# Designing a nanobody against BamE, substitution by substitution

The target is the outer membrane protein assembly factor BamE from Sphingomonadales, or possibly one domain of it: MGLLVVFLASTITYGFKTGHLPVRPFDSDRWKRVERVDDHARIRMIEHLLWSGKLDGLSRGELVALLGPPSDTAYFREHDYVYRLGDERSLFSIDSEWLVLDVDASGRVSRYEVVRD

The starting binder is a nanobody of 116 residues: EVQLVESGGGQVETGGSLRLSCQASGSTSSIELMAWFRQRPGKEREFVATIDSSSSRATYGSSVKGRFTISRDNAKSTVYLQMNSLKPEDTAVYYCYALGGSFNSWGQGTQVTVSS

A model of the two together, with the target as the first chain:
């Protein structure tokens, strides 16, 4: 009962964030095909990725296997790993969105969030 | 701050084996993970295998699991990729990769060609 309502609400809200792009289930191979997919492939998948829990407790090797190499960027250097999601067009501005992740002392993903620059 | 040099590529028939080597130099103590990627003709670079520097945990891409083995020799700062049961679709340039705190380093690649 509540699962259906939550799904519909998330789809509508995410649609506004992605500027009419449909939300897609996370697919590791699609996420990693940066050259073949336009800037929005990761943005379309990020909500499902976060919901799935697939990032929880990943080792560094598992993270790179799932998401590929981290982005080479000067942004968000206070975080352990950074992935560019693409440009998000909000109702009022154009920003890039990024997935940032931190590992704990054992080298496993302990925190992650989406941030804007 | 890390230089990576691959070697061991070449030509081999289907079903054959090759062992690739990747030697790291420079600030090798800062390496957290080493990996192999490959780029097949006309395709994007794809993940092959990783080995974590501290735990030696290995992770493999689905297309190579069971056929390829990644290992390392800390004394030589070298990571190996043993490739068995090679298929024509394994033909690619294989790149060594090293991940540190604030850097990504790539080798120049070594060609592997698997003939039918």
């Amino acid at each position: 009962m509540g699962l259906l309502v939550v799904f519909l609400a998330s789809t509508i809200t995410y649609g506004f964030k992605t500027g009419h792009l449909p939300v897609r289930p996370f697919d590791s191979d699609r996420w990693k095909r940066v050259e073949r997919v336009d800037d929005h492939a990761r943005i379309r998948m990020i909500e499902h990725l976060l919901w799935s829990g697939k990032l929880d407790g990943l080792s560094r090797g598992e993270l790179v296997a799932l998401l590929g190499p981290p982005s080479d960027t000067a942004y968000f250097r206070e975080h352990d790993y950074v992935y560019r999601l693409g440009d998000e067009r909000s109702l009022f501005s154009i920003d890039s969105e990024w997935l940032v992740l931190d590992v704990d002392a054992s080298g496993r993903v302990s925190r992650y969030e989406v941030v804007r620059d | 701050e890390v230089q990576l040099v691959e070697s061991g590529g070449g030509q081999v028939e289907t079903g054959g084996s090759l062992r690739l080597s990747c030697q790291a130099s420079g600030s090798t103590s800062s390496i957290e993970l080493m990996a192999w990627f490959r780029q097949r003709p006309g395709k994007e670079r794809e993940f092959v295998a990783t080995i974590d520097s501290s735990s030696s945990r290995a992770t493999y891409g689905s297309s190579v699991k069971g056929r390829f083995t990644i290992s390392r020799d800390n004394a030589k700062s070298t990571v190996y990729l043993q490739m068995n049961s090679l298929k024509p679709e394994d033909t690619a340039v294989y790149y060594c990769y090293a991940l540190g705190g604030s850097f990504n380093s790539w080798g120049q690649g070594t060609q592997v060609t698997v003939s039918s």

Residues are numbered sequentially along each chain, without an antibody numbering scheme. The target site includes a helix bearing R60, G61, V64 and A65, a loop bearing P69 and P70, and a stretch running from R77 into a strand at D80 and Y81.

Initially, the binder's CDR1 and CDR2 lie against the helix, with binder E32 forming a salt bridge to target R60. Binder F37, Y97 and W106 gather around target P69. All structures and outcomes here are predicted by a structural model and, though plausible, have not been checked by experiment.

Each step modifies the parent, meaning the best design so far.

## Step 1: T59H and N104L

With T59H and N104L, predicted binding is far weaker. In the parent, binder T59 rests on target A65, while binder N104 grazes the target loop from P69 to D72. The variant cannot be placed reliably, so no new contacts explain the loss. Both substitutions are dropped.

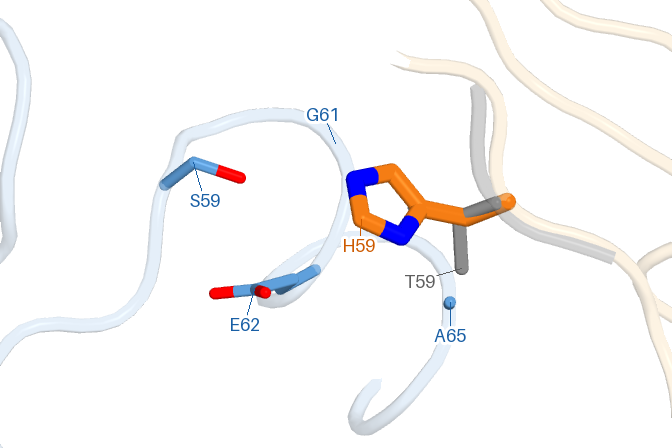
T59H is shown with the old side chain gray, the new one orange, and target S59, G61, E62 and A65 blue. Dashes in these pictures mark polar contacts in a single prediction; the text counts only contacts that most of the models share.

## Step 2: L99H and N104S

The pair L99H and N104S outperforms the parent in silico and is carried forward. Binder L99 lay against target P70 and Y81. Histidine keeps the tyrosine contact and adds a hydrogen bond to the backbone of target D80, which a leucine side chain cannot make.

Binder S104 only brushes the target, and binder E32 loses a hydrogen bond to target Y81. The histidine is a plausible source of the gain, but neither substitution is tested alone.

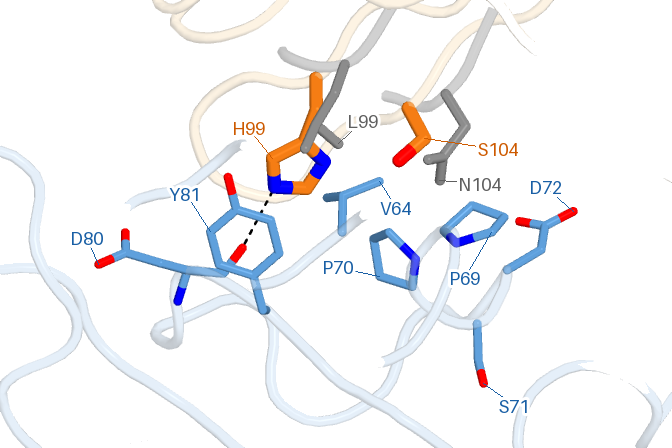
L99H and N104S appear with target residues including P70, D80 and Y81.

## Step 3: E32Q

E32Q leaves computed binding about the same. Glutamine still lies against target R60 but, being neutral, gives up the salt bridge. This suggests that the charge pair contributes little, as is common where water competes for charged groups. The parent keeps E32.

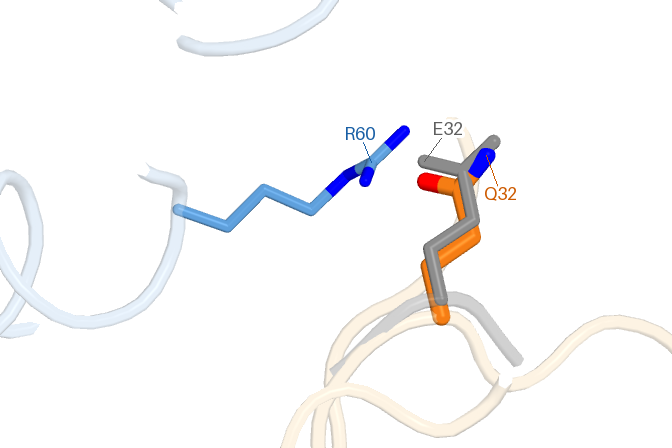
E32Q is shown beside target R60.

## Step 4: L33F, T50L, D52E and Y97K

Together, L33F, T50L, D52E and Y97K are strongly disfavored by the calculation. In the parent, binder L33 and T50 fit against the target helix, binder D52 pairs with target R60, and binder Y97 covers target P69. Extra bulk at the helix or a charge beside the proline could be harmful, but the variant has no dependable pose to examine. The parent stands.

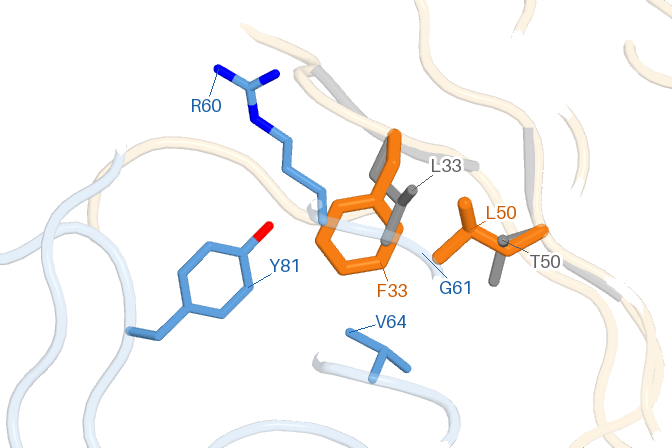
L33F and T50L are laid onto the parent's pose, near target R60, G61, V64 and Y81.

## Step 5: R57G, H99L, G101P and S102Y

Computed binding goes down with R57G, H99L, G101P and S102Y. Restoring binder L99 recovers packing on target P70 but removes the bond to the target D80 backbone. Binder G57 makes no lasting contact, binder P101 skims target D80, and binder Y102 meets target R77 as serine did.

The result is consistent with a useful histidine at 99, although the other substitutions may share the blame. None is kept.

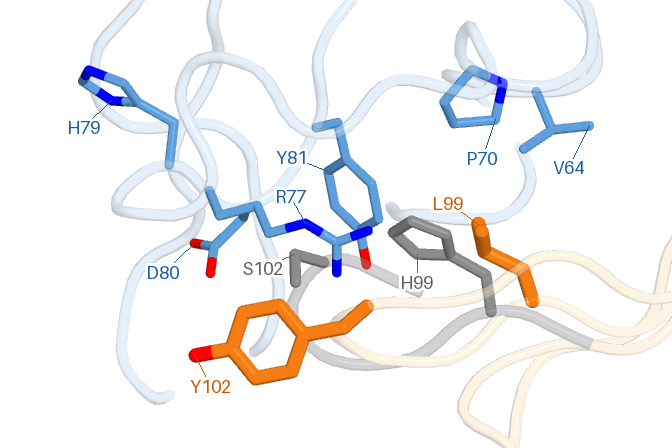
H99L and S102Y are drawn with target residues including P70, R77, D80 and Y81.

## Step 6: D52E

D52E alone makes predicted binding stronger, giving a new parent. Glutamate retains this CDR2 position's salt bridge to target R60, now also packs against that residue, and adds a hydrogen bond to target S59. Since the charge is unchanged, the extra methylene group probably helps through reach.

The same substitution was part of step 4, so a losing combination can conceal a useful member.

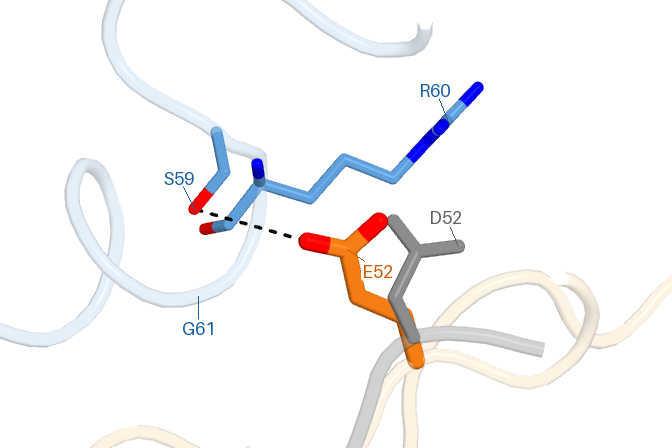
D52E is shown with target S59, R60 and G61.

## Step 7: E32F, T50R, T59Q and H99D

The variant carrying E32F, T50R, T59Q and H99D is far inferior by the score. In the parent, binder T50 and T59 both sit against target G61, where longer side chains may not fit. The substitutions also replace binder residues that engage target R60 and Y81. With no trustworthy model of the complex, the cause stays unresolved, and the set is discarded.

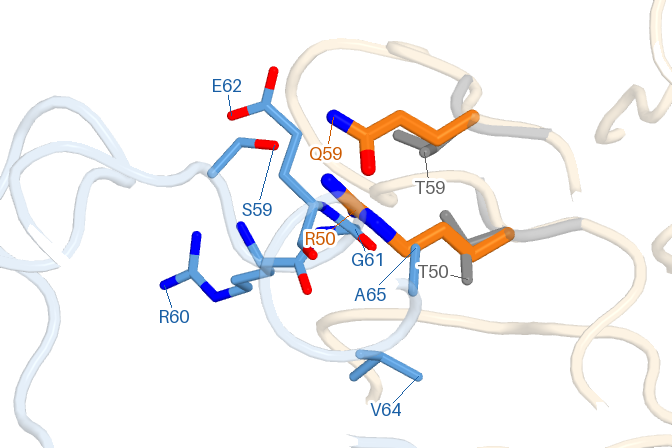
T50R and T59Q are overlaid on the parent's pose, with target residues including G61, V64 and A65.

## Step 8: L33Q, R57Q, Y97M and S104V

Combining L33Q, R57Q, Y97M and S104V gives a design that underperforms in silico. Binder Q33 adds hydrogen bonds to target Y81 and the target R60 backbone, while binder M97 and V104 both pack against target P70. However, binder Q57 hardly reaches target S59, and binder E52 loses its hydrogen bond to that serine.

New contacts need not yield a net gain, perhaps because polar groups must shed water to form them. The parent is retained.

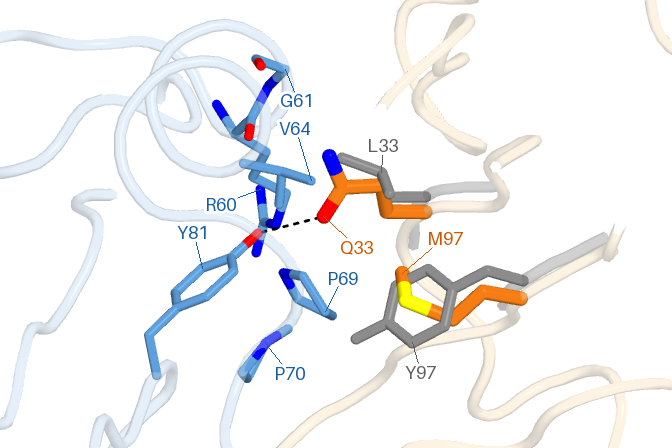
L33Q and Y97M appear among target residues including R60, P69, P70 and Y81.

## Step 9: R57G and G101R

Predicted binding is weaker with R57G and G101R. Removing binder R57 takes a positive charge away from target R108, but also sacrifices packing on target S59. Binder R101 finds no stable partner, and binder S102 loses contact with target R77. Any relief from repulsion seems to be outweighed, and the pair is set aside.

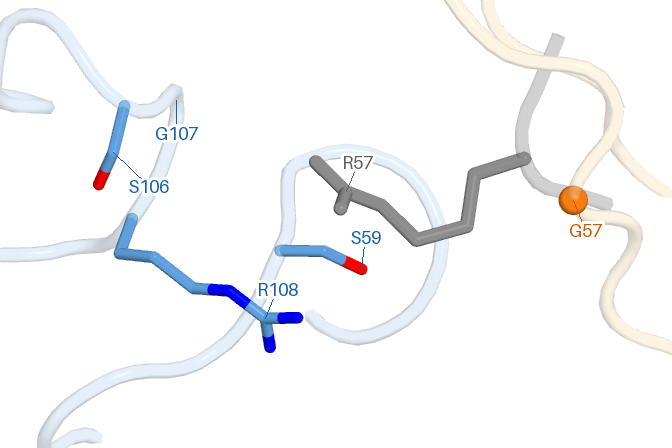
R57G is shown with target S59, S106, G107 and R108.

## Step 10: Y97H and S102A

After Y97H and S102A, computed binding goes down sharply. Binder A102 preserves the contact with target R77, but binder H97 only grazes target P69, where tyrosine packed. Binder E52 also loses its packing against target R60.

Aromatic faces suit proline rings, so the smaller, more polar histidine is the likelier cause, though it is not tested separately. The parent is unchanged.

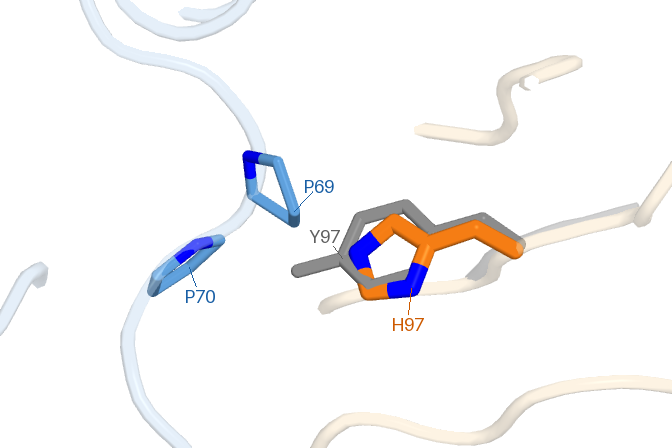
Y97H is drawn beside target P69 and P70.

## Step 11: T28I, E32L, L33V and G101R

The set T28I, E32L, L33V and G101R is superior by the score and becomes the parent. Where glycine scarcely touched the target, binder R101 forms a salt bridge with target D80 and a hydrogen bond to the target E78 backbone. Binder L32 and V33 lie against target R60, whose long aliphatic stem can suit nonpolar neighbors. Binder position 28 remains without a persistent contact.

Other contacts shift. Binder T50 gains a hydrogen bond to the target G61 backbone, and binder E52 now bonds to the backbone of target R60 and G61 in place of its salt bridge. Binder H99 loses its bond to target D80, and binder S102 leaves target R77.

G101R found no partner in step 9, so its value appears to depend on the surrounding sequence. This step alone cannot divide the credit.

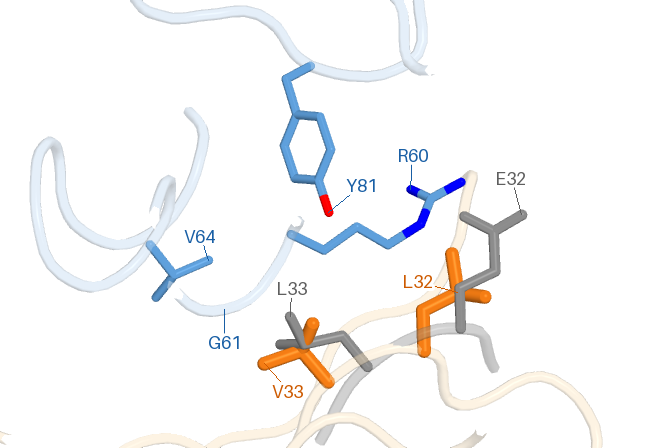
L33V and E32L are shown with target R60, G61, V64 and Y81.

## Step 12: R101L

R101L underperforms in silico by a wide margin. Leucine loses both the salt bridge to target D80 and the bond to the target E78 backbone, leaving only glancing contacts. New framework contacts with target K32 and R33 do not compensate. This single substitution supports an important role for the arginine, which stays.

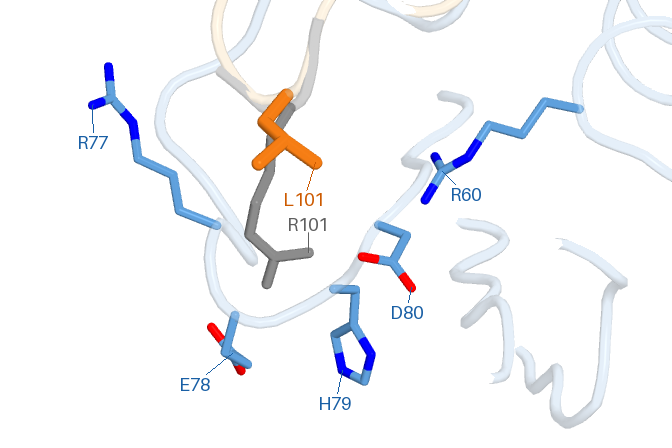
R101L appears with target residues including R60, E78 and D80.

## Step 13: E52G and Y97D

E52G with Y97D makes predicted binding much weaker. Glycine removes the side chain that bonded to target S59, R60 and G61, while aspartate substitutes a charge for the ring on target P69. Either could be damaging, but no reliable pose emerges to distinguish them. Neither is adopted.

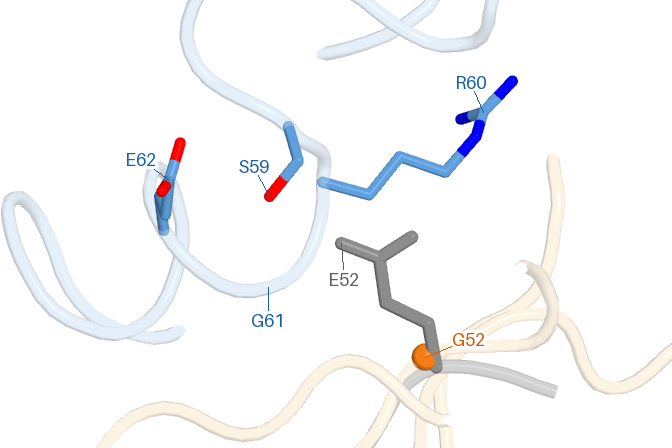
E52G is laid onto the parent's pose beside target S59, R60, G61 and E62.

## Step 14: V33I and E52Q

V33I and E52Q are heavily disfavored by the calculation. Isoleucine adds bulk where valine met target R60. Glutamine removes a negative charge from the start of the target helix, where exposed backbone NH groups generally welcome a carboxylate. Both explanations are tentative, because the substitutions come together and the variant's placement is uncertain. The parent remains.

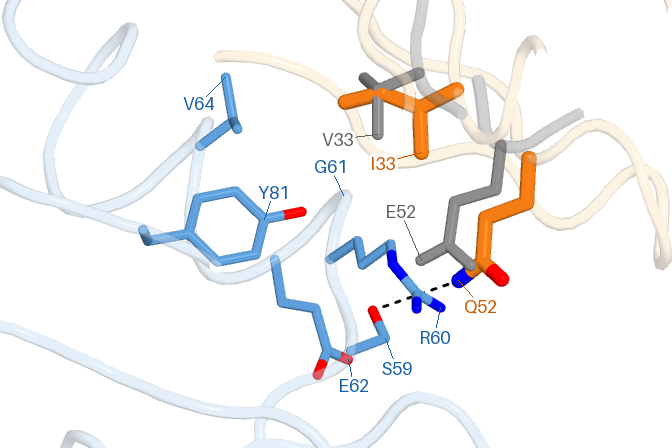
E52Q and V33I are drawn with target residues including S59, R60, G61 and Y81.

## Step 15: Y97W

Y97W is roughly level with the parent by the score. Tryptophan keeps the contact with target P69 and extends to target V64 and P70, yet the wider coverage brings no clear benefit. Either large aromatic ring seems sufficient, and tyrosine is retained.

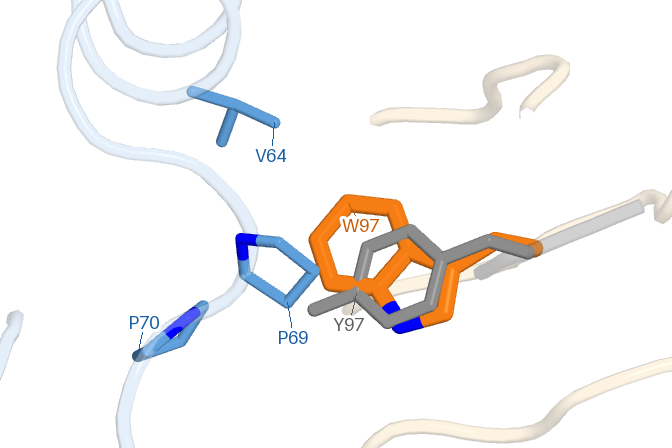
Y97W is shown with target V64, P69 and P70.

## Step 16: R101D

With R101D, computed binding goes down. Aspartate loses the arginine's interactions with target E78 and D80 and forms no steady replacement, as might be expected beside acidic residues. The contacts do not explain why this charge reversal costs less than leucine did. The parent keeps R101.

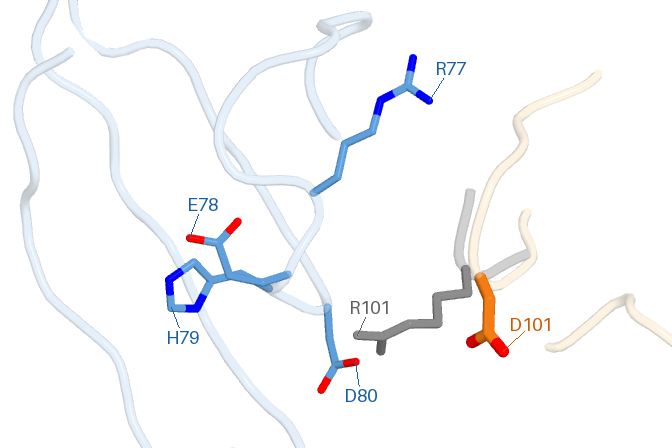
R101D appears with target R77, E78, H79 and D80.

## The resulting design

The best design comes from step 11 and carries T28I, E32L, L33V, D52E, H99 in place of leucine, G101R and N104S. Its predicted binding is far stronger than that of the starting nanobody, and its modelled interface is moderately confident.

Its sequence is: EVQLVESGGGQVETGGSLRLSCQASGSISSILVMAWFRQRPGKEREFVATIESSSSRATYGSSVKGRFTISRDNAKSTVYLQMNSLKPEDTAVYYCYAHGRSFSSWGQGTQVTVSS

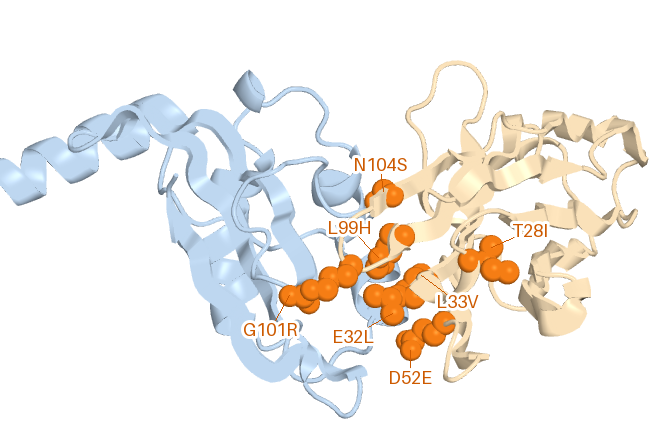
The final complex shows the target in pale blue and the binder in pale orange, with side chains that differ from the start as orange spheres.

## What this target wants from a binder

The predictions favor glutamate at binder position 52, reaching the start of the target helix, and arginine at binder position 101, engaging target D80 and the E78 backbone. Single substitutions support both, although the arginine makes these contacts only in a suitable sequence context.

They also favor a large aromatic residue, tyrosine or tryptophan, at binder position 97. It meets target P69 alongside framework F37 and W106, which are never varied. Histidine at binder position 99 suits target Y81, on less direct evidence. Against target R60, binder position 32 needs no negative charge, and leucine there is accommodated together with valine at 33.

The clearest thing to avoid is replacing an engaged binder R101 with leucine or aspartate. The calculation also disfavors designs that neutralize binder E52, enlarge binder T50 or T59, replace binder R57, or put a charged or smaller residue at binder position 97. Those cautions are less certain, because each rests on substitutions made in combination.